# Antibody substitutions against a nuclear transport factor 2 family protein

The target is a nuclear transport factor 2 family protein from an unclassified Nonomuraea.

Target sequence: MTKDNNTDNKAIVQRALTELVGTGDVDALAPLLSDDFRHHRPGAAASTKAEWLGAVRAALVPLAGMRVEIDHVLADGDHVVMHSRRQAPDGGPEIVVVDIWRLDGGRIAEAWEVIEPVSQAATNLTWWAAPVR

Starting antibody Fv, with heavy (HC) and light (LC) chains each numbered sequentially: VH: EVQLVESGGGLVQPKGSLKLSCAASGFTFSDYWMNWVRQAPGKGLEWVARIESKSFDYATYYADSVKDRFTISRDDSQSMLYLQMNNLKTEDTAMYYCVRFGFNWINNRLRFNPDYWGQGTLVTVSA VL: DIQMTQSTSSLSASLGDRVTISCRASQDILNRLNWYQQKPDGTVKVLIYYASRLQSGVPSRFSGSGSGTDYSLTISNLEQEDIATYFCQQFLGRHWTFGGGTKLEIK

Predicted structure:
């Protein structure tokens, strides 16, 4: 039952990523999102569709030519999880990104993004080092 | 080595039809977006049409000047790009180039593809 | 469609000179801009993509700069082989457009 839905949902997300980081066509990205789309980041209020598309447009210049490599794409029900590595142009900083996308009626209705800068990954392990001081 | 070889140009009357071909070799054709670009005599370059790869569901886009008259298509099994030109006008007279340009998903990497241009085929539309 | 304007249609310069060719877009194109070289025999190749990225195999005397609506191609230390017409091209979105071209001659 869900195999064809999972394949369709993965394709929708792959197209959205291409519009987001590749062609830079915000006008083509917009119809892939639902009207009530929300984007979430840790520690921030959710962005509306308009707010998020504005942020995407602002980012497209400094990140022009960014490398994107996808390690995993997993789909279950209405959700797609994408695990990727991205590197800013000209050998710039590298990040690891996990995006979780929720689809509804063939459109992306909601997204959650977690970013880990590779240069800070070892420092981030201090969370596990216990706060005994 | 990458090669793009256009053919099918020639002399045709207004309102006539012509089909251009582009034979591609030296790369995995099915992974790449493909374009037609034209240059009228003594003029600049004009993008005509694009067809995207299978990963992008073979989406097609056309310049307004040719929309509804021209049809871009591809045959991935033969590594061929086509341009069917109908209802030709004298302003369609140009050198037509086959151009590899765009994005792909190869080995799960989104990559901008370096341009590669064929040598062109001449279309002359003359009463 | 986005209009691309190269205000200078032709240039003359001497070997060894530094030349700058300008290109203006009718709206912000988010650095989605390529520069092409068309040799006198009609062959075309890309020099610069994403406004500033040098294509593999292109000499480092070519460079691109700019953002928003204003972009430039700079050729330093001109050589005889640089006789060509140079085109800018935007690729924002679905419809792509070229500038009118700037013909470079070496005197």
């Amino acid at each position: 039952m869900t195999k064809d839905n999972n394949t369709d949902n993965k394709a929708i997300v792959q197209r959205a990523l291409t519009e987001l980081v590749g062609t830079g066509d915000v006008d083509a990205l917009a119809p892939l999102l639902s009207d009530d789309f929300r984007h979430h980041r840790p520690g921030a209020a959710a962005s509306t569709k308009a707010e998020w598309l504005g942020a995407v447009r602002a980012a497209l210049v400094p990140l022009a030519g960014m490398r994107v490599e996808i390690d995993h794409v997993l789909a279950d029900g209405d959700h797609v999880v994408m695990h990727s590595r991205r590197q800013a142009p000209d050998g710039g900083p590298e990040i690891v990104v996990v995006d979780i996308w929720r689809l509804d009626g063939g459109r992306i209705a909601e997204a959650w993004e977690v970013i880990e800068p590779v240069s800070q990954a070892a420092t981030n392990l201090t969370w596990w080092a216990a706060p005994v001081r | 080595e990458v090669q793009l070889v256009e053919s099918g140009g020639g002399l045709v009357q207004p309102k006539g039809s012509l089909k251009l071909s582009c034979a591609a070799s030296g790369f995995t054709f099915s992974d790449y977006w493909m374009n037609w670009v034209r240059q009228a005599p003594g003029k600049g370059l004009e993008w005509v049409a694009r067809i995207e790869s299978k990963s992008f569901d073979y989406a097609t886009y056309y310049a307004d000047s040719v929309k509804d008259r021209f049809t871009i298509s591809r045959d991935d099994s033969q590594s061929m790009l086509y341009l069917q030109m109908n209802n030709l006008k004298t302003e369609d007279t140009a050198m037509y180039y086959c151009v590899r340009f765009g994005f792909n998903w190869i080995n799960n990497r989104l990559r901008f593809n370096p341009d590669y241009w064929g040598q062109g085929t001449l279309v002359t539309v003359s009463a | 469609d986005i209009q691309m304007t190269q205000s200078t249609s032709s240039l003359s310069a001497s070997l060894g000179d530094r030349v700058t060719i300008s290109c203006r877009a009718s709206q912000d194109i988010l650095n989605r801009l390529n520069w092409y070289q068309q040799k006198p025999d009609g062959t075309v190749k890309v020099l610069i993509y994403y406004a500033s990225r040098l294509q593999s195999g292109v000499p480092s005397r070519f460079s691109g700069s700019g953002s928003g609506t204003d972009y430039s191609l700079t050729i330093s230390n001109l050589e005889q082989e640089d006789i060509a017409t140079y085109f800018c091209q935007q690729f924002l979105g679905r419809h792509w457009t070229f500038g009118g071209g700037t013909k470079l001659e070496i005197k």

All structures and binding outcomes here are model predictions, and experiments might show otherwise.

## The light-chain loops and HC position 108

Q: Does LC L30→I with LC Y50→N make a stronger binder?

A: No, it is predicted to be weaker. LC L30 originally rests against target L60 and V61, while LC Y50 lies on target A64 and G65 and hydrogen-bonds to the G22 backbone. The variant cannot be placed reliably, so the starting design remains the incumbent.

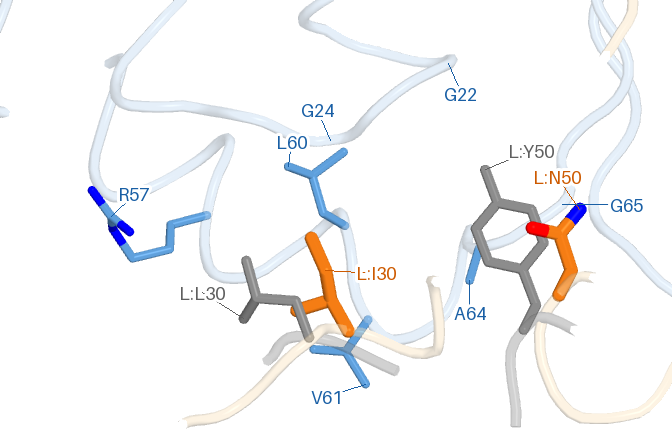
LC L30→I and Y50→N near target G22, L60, V61, A64 and G65, with old side chains gray, new ones orange and target residues blue. These views use one predicted model apiece and draw its polar contacts as dashes; the discussion ignores those that don't recur across predictions.

Q: Does HC N108→Q with LC Y50→L help, hurt or do neither?

A: It hurts predicted binding and is dropped. HC N108, in CDR-H3, touches target I70 and pairs with its backbone; the variant's pose is too uncertain to compare. Both rounds remove the LC Y50 ring, which may matter, but neither isolates it.

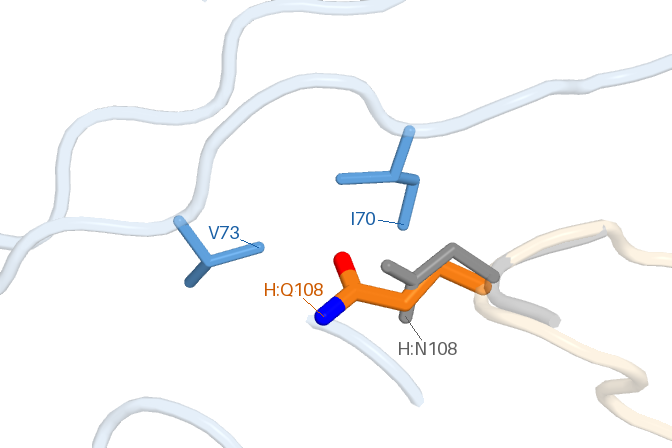
HC N108→Q near target I70 and V73.

Q: Is HC N108→D an upgrade or a downgrade?

A: A large predicted upgrade, and the new incumbent. Aspartate trades the I70 contacts for a salt bridge with target K10 and packing against V73. Nearly the same size as asparagine, it probably gains through its negative charge. Elsewhere, HC W105 gains a hydrogen bond to the target Q14 backbone, while HC E52 loses its salt bridge with target R15.

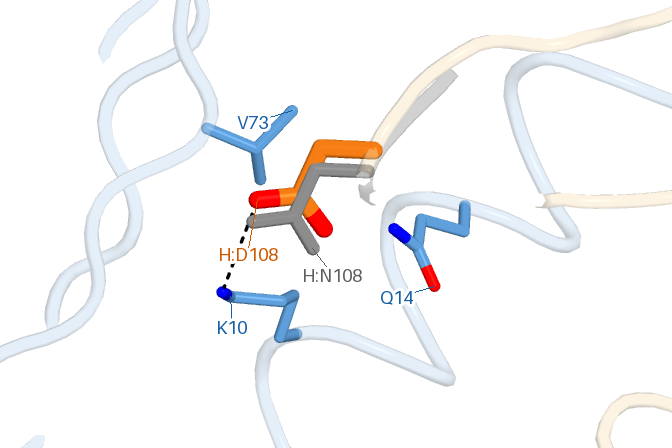
HC N108→D near target K10, Q14 and V73, with the old binder laid onto the new pose.

## Along the target helix, from R15 to T23

Q: Is the LC F91→Y variant a stronger binder?

A: No, it is expected to bind about as well, so the incumbent stands. Either ring only grazes target G22 and T23, apparently leaving the added hydroxyl little to do. LC Y50 shifts its backbone bonding from target V21 and G22 to G65, with no net benefit.

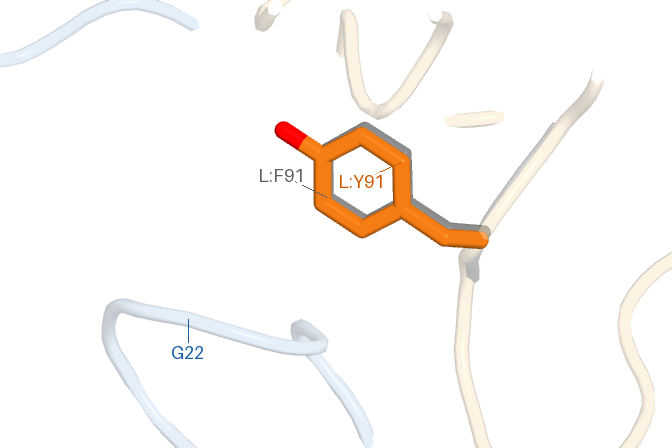
LC F91→Y near target G22.

Q: How does HC D57→S rate: helpful, harmful or neutral?

A: Neutral in the prediction, and it is not kept. Both side chains at this CDR-H2 position merely brush target R15, so the charge seems to contribute little in this pose.

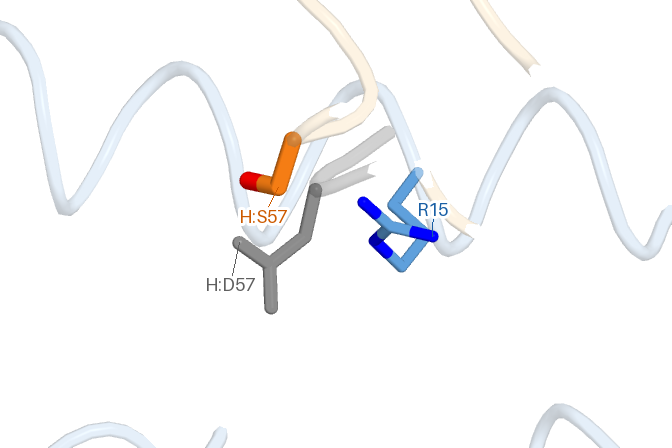
HC D57→S near target R15.

Q: For binding, is HC L110→F an upgrade or a downgrade?

A: A computed upgrade, which carries forward. Leucine contacts target T18; phenylalanine keeps that contact and reaches V21, plausibly covering more nonpolar surface. HC D57 also now forms a salt bridge with target R15, and HC D108 hydrogen-bonds to target Q14.

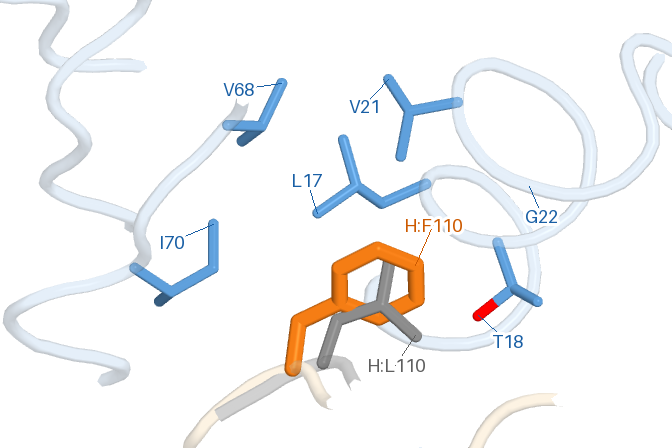
HC L110→F near target L17, T18, V21 and I70.

Q: Does HC E52→R with HC F112→I bind more strongly?

A: Yes, it is predicted to, and both substitutions join the incumbent. HC E52 has no lasting target contact by now, whereas arginine forms a salt bridge with target E19. Position 112 has no stable contact either way. The charge pairing is an appealing explanation, but an indirect effect of isoleucine on the loop cannot be excluded.

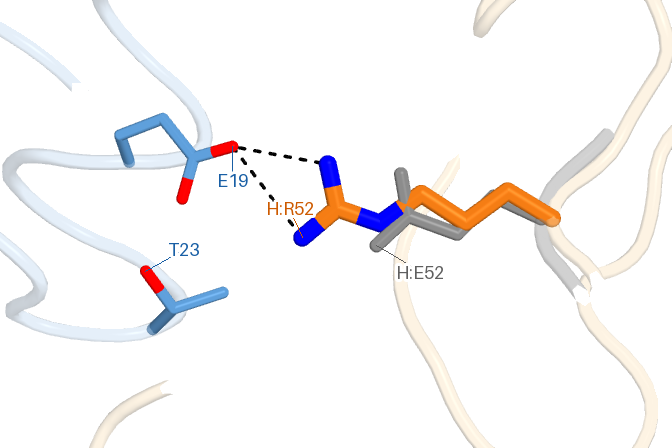
HC E52→R near target E19 and T23.

## CDR-H3 and the neighbouring loops

Q: Does HC F103→I with LC R53→I help, hurt or do neither?

A: It hurts predicted binding badly and is discarded. HC F103 spans target T18, G22 and T23, while isoleucine reaches only G22. LC R53 lies against target R67, despite their like charges, and hydrogen-bonds to the G65 and M66 backbone. Isoleucine's side chain cannot donate such bonds and loses steady contact. Either loss could be responsible.

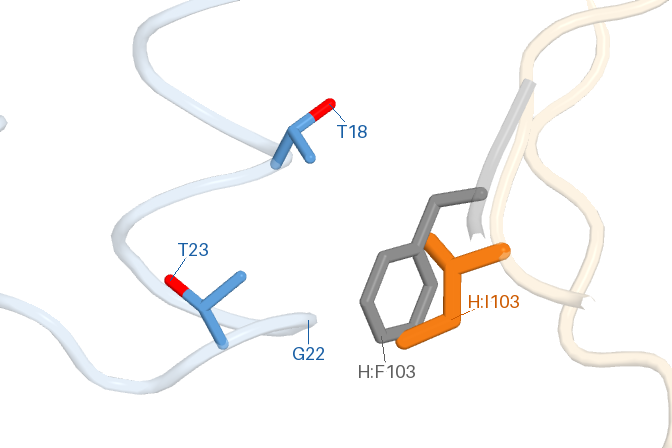
HC F103→I near target T18, G22 and T23.

Q: Is HC W105→H with LC R53→Q an upgrade or a downgrade?

A: A steep predicted downgrade, so the incumbent holds. HC W105 nestles against target Q14, L17, I70 and M82, hydrogen-bonding to T18 and the Q14 backbone. The smaller, more polar histidine probably cannot fill that space, and glutamine lacks arginine's reach. With no dependable pose, these remain guesses.

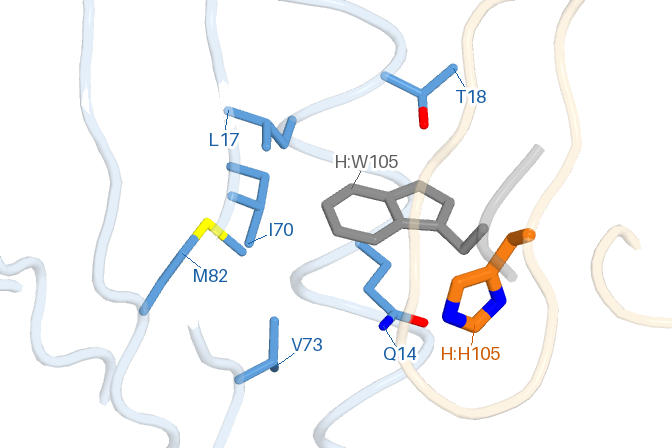
HC W105→H near target Q14, L17, T18, I70 and M82, with the variant laid onto the earlier design's pose.

Q: Is the HC D108→R variant a stronger binder?

A: No, it is modelled as far weaker and is set aside. The contacts with target K10, Q14 and V73 give way to packing on I70 and hydrogen bonds to the I70 and D71 backbone. HC F103 and W105 lose contacts too. Reversing the charge beside target K10 likely displaces the loop.

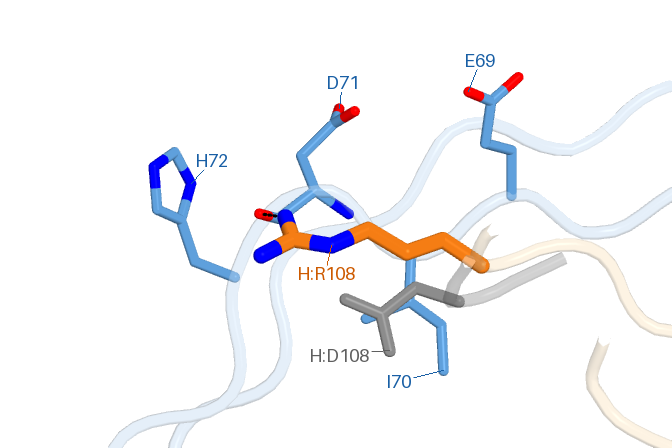
HC D108→R near target I70 and D71, with the old binder laid onto the new pose.

Q: How does HC S55→Q rate: helpful, harmful or neutral?

A: It is computed to be neutral, and serine stays. Both residues hydrogen-bond to target R15 through their own backbone, which may explain why the side chain makes little difference.

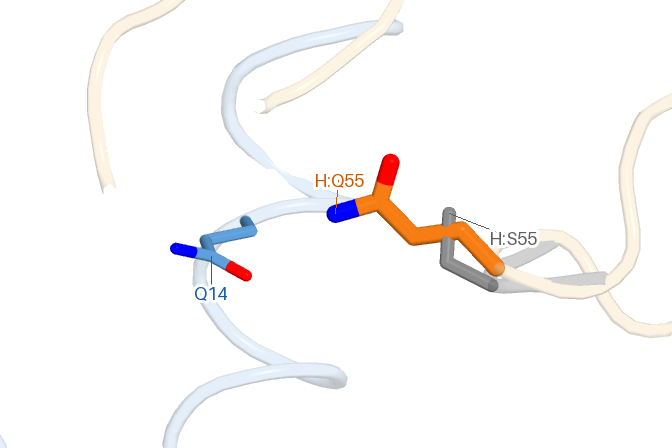
HC S55→Q near target Q14.

## CDR-L1 and CDR-H3

Q: For binding, is LC R32→H an upgrade or a downgrade?

A: A large predicted downgrade, so it is not adopted. Arginine hydrogen-bonds to the backbone of target L20, V21 and G22, at a helix end where exposed carbonyls typically welcome positive charge. Histidine keeps only the G22 bond and leans on T23, probably being too short and too weakly charged to substitute.

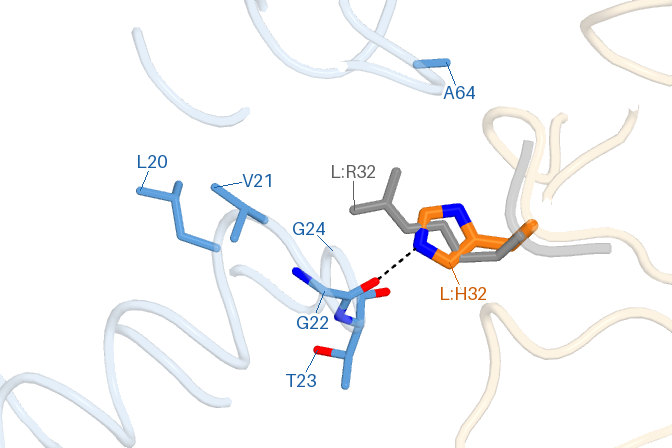
LC R32→H near target L20, V21, G22 and T23.

Q: Does HC D108→N with HC I112→F make a stronger binder?

A: No, this double reversion is expected to be much weaker and is dropped. Asparagine keeps the hydrogen bond to target Q14 and returns to the I70 backbone, but loses K10 and V73. Position 112 still has no steady contact. This fits the earlier preference for aspartate, though both substitutions may contribute.

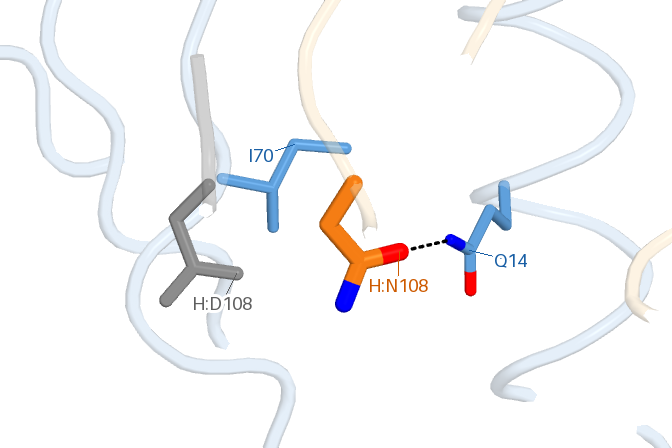
HC D108→N near target Q14 and I70, with the old binder laid onto the new pose.

Q: Does HC F103→I with LC L30→F help, hurt or do neither?

A: It sharply hurts predicted binding, leaving the incumbent in place. Isoleucine again loses target T18 and T23, while LC F30 touches target L60 and V61 as leucine does. New packing by HC F101 and F110 does not compensate. Suspicion falls on losing the HC F103 ring, although that substitution is never tested alone.

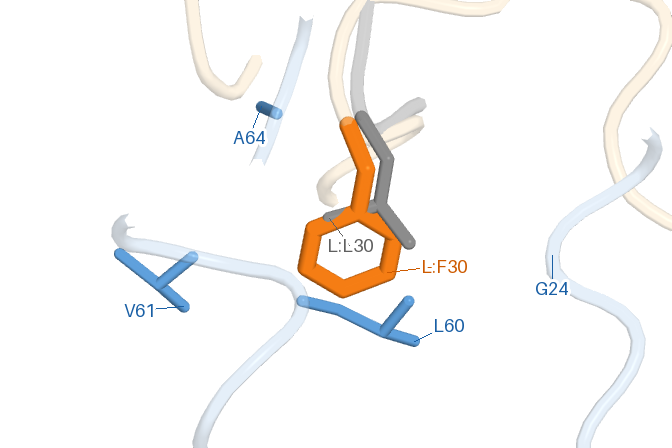
LC L30→F near target L60 and V61.

Q: Is LC R32→Q an upgrade or a downgrade?

A: A large computed downgrade, also discarded. Arginine's bonds to the target L20, V21 and G22 backbone have no visible replacement, since the variant cannot be confidently positioned. Glutamine can donate hydrogen bonds but, like histidine, lacks arginine's length and firm positive charge.

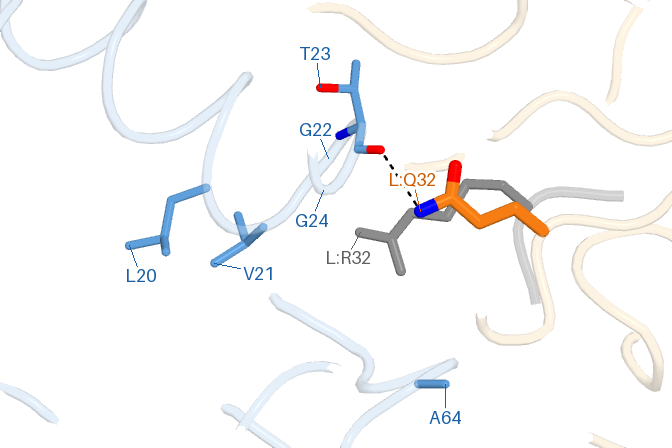
LC R32→Q near target L20, V21 and G22.

## What this target wants

The best design carries HC E52→R, N108→D, L110→F and F112→I. It is predicted to bind far better than the start, with a confidently modelled interface.

Its sequence: VH: EVQLVESGGGLVQPKGSLKLSCAASGFTFSDYWMNWVRQAPGKGLEWVARIRSKSFDYATYYADSVKDRFTISRDDSQSMLYLQMNNLKTEDTAMYYCVRFGFNWINDRFRINPDYWGQGTLVTVSA VL: DIQMTQSTSSLSASLGDRVTISCRASQDILNRLNWYQQKPDGTVKVLIYYASRLQSGVPSRFSGSGSGTDYSLTISNLEQEDIATYFCQQFLGRHWTFGGGTKLEIK

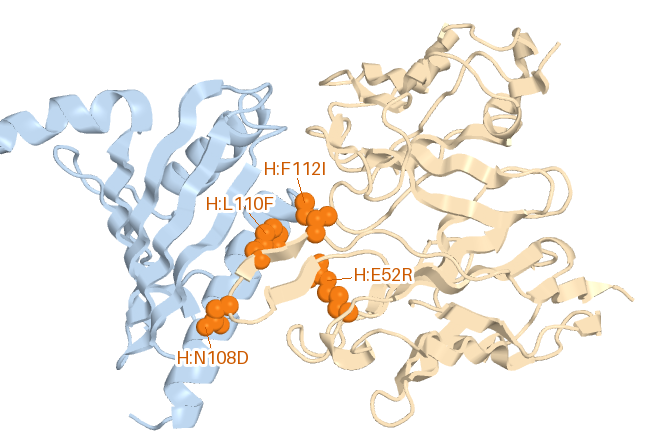
The whole final complex, with the target pale blue, the binder pale orange and side chains that differ from the start as orange spheres.

Single substitutions give the clearest lessons. The predictions favor aspartate at HC 108 facing target K10, phenylalanine at HC 110 over target T18 and V21, and arginine at LC 32 against the target's L20–G22 backbone. They argue against arginine at HC 108 and against histidine or glutamine at LC 32.

Paired substitutions suggest, less firmly, keeping large aromatics at HC 103, HC 105 and LC 50, arginine at LC 53 for the target G65 and M66 backbone, and arginine at HC 52 opposite target E19, together with isoleucine at HC 112. The substitutions tried at HC 55, HC 57 and LC 91 make little predicted difference. Overall, the models favor broad rings against the target helix, flanked by well-matched charges, and disfavor shrinking those rings.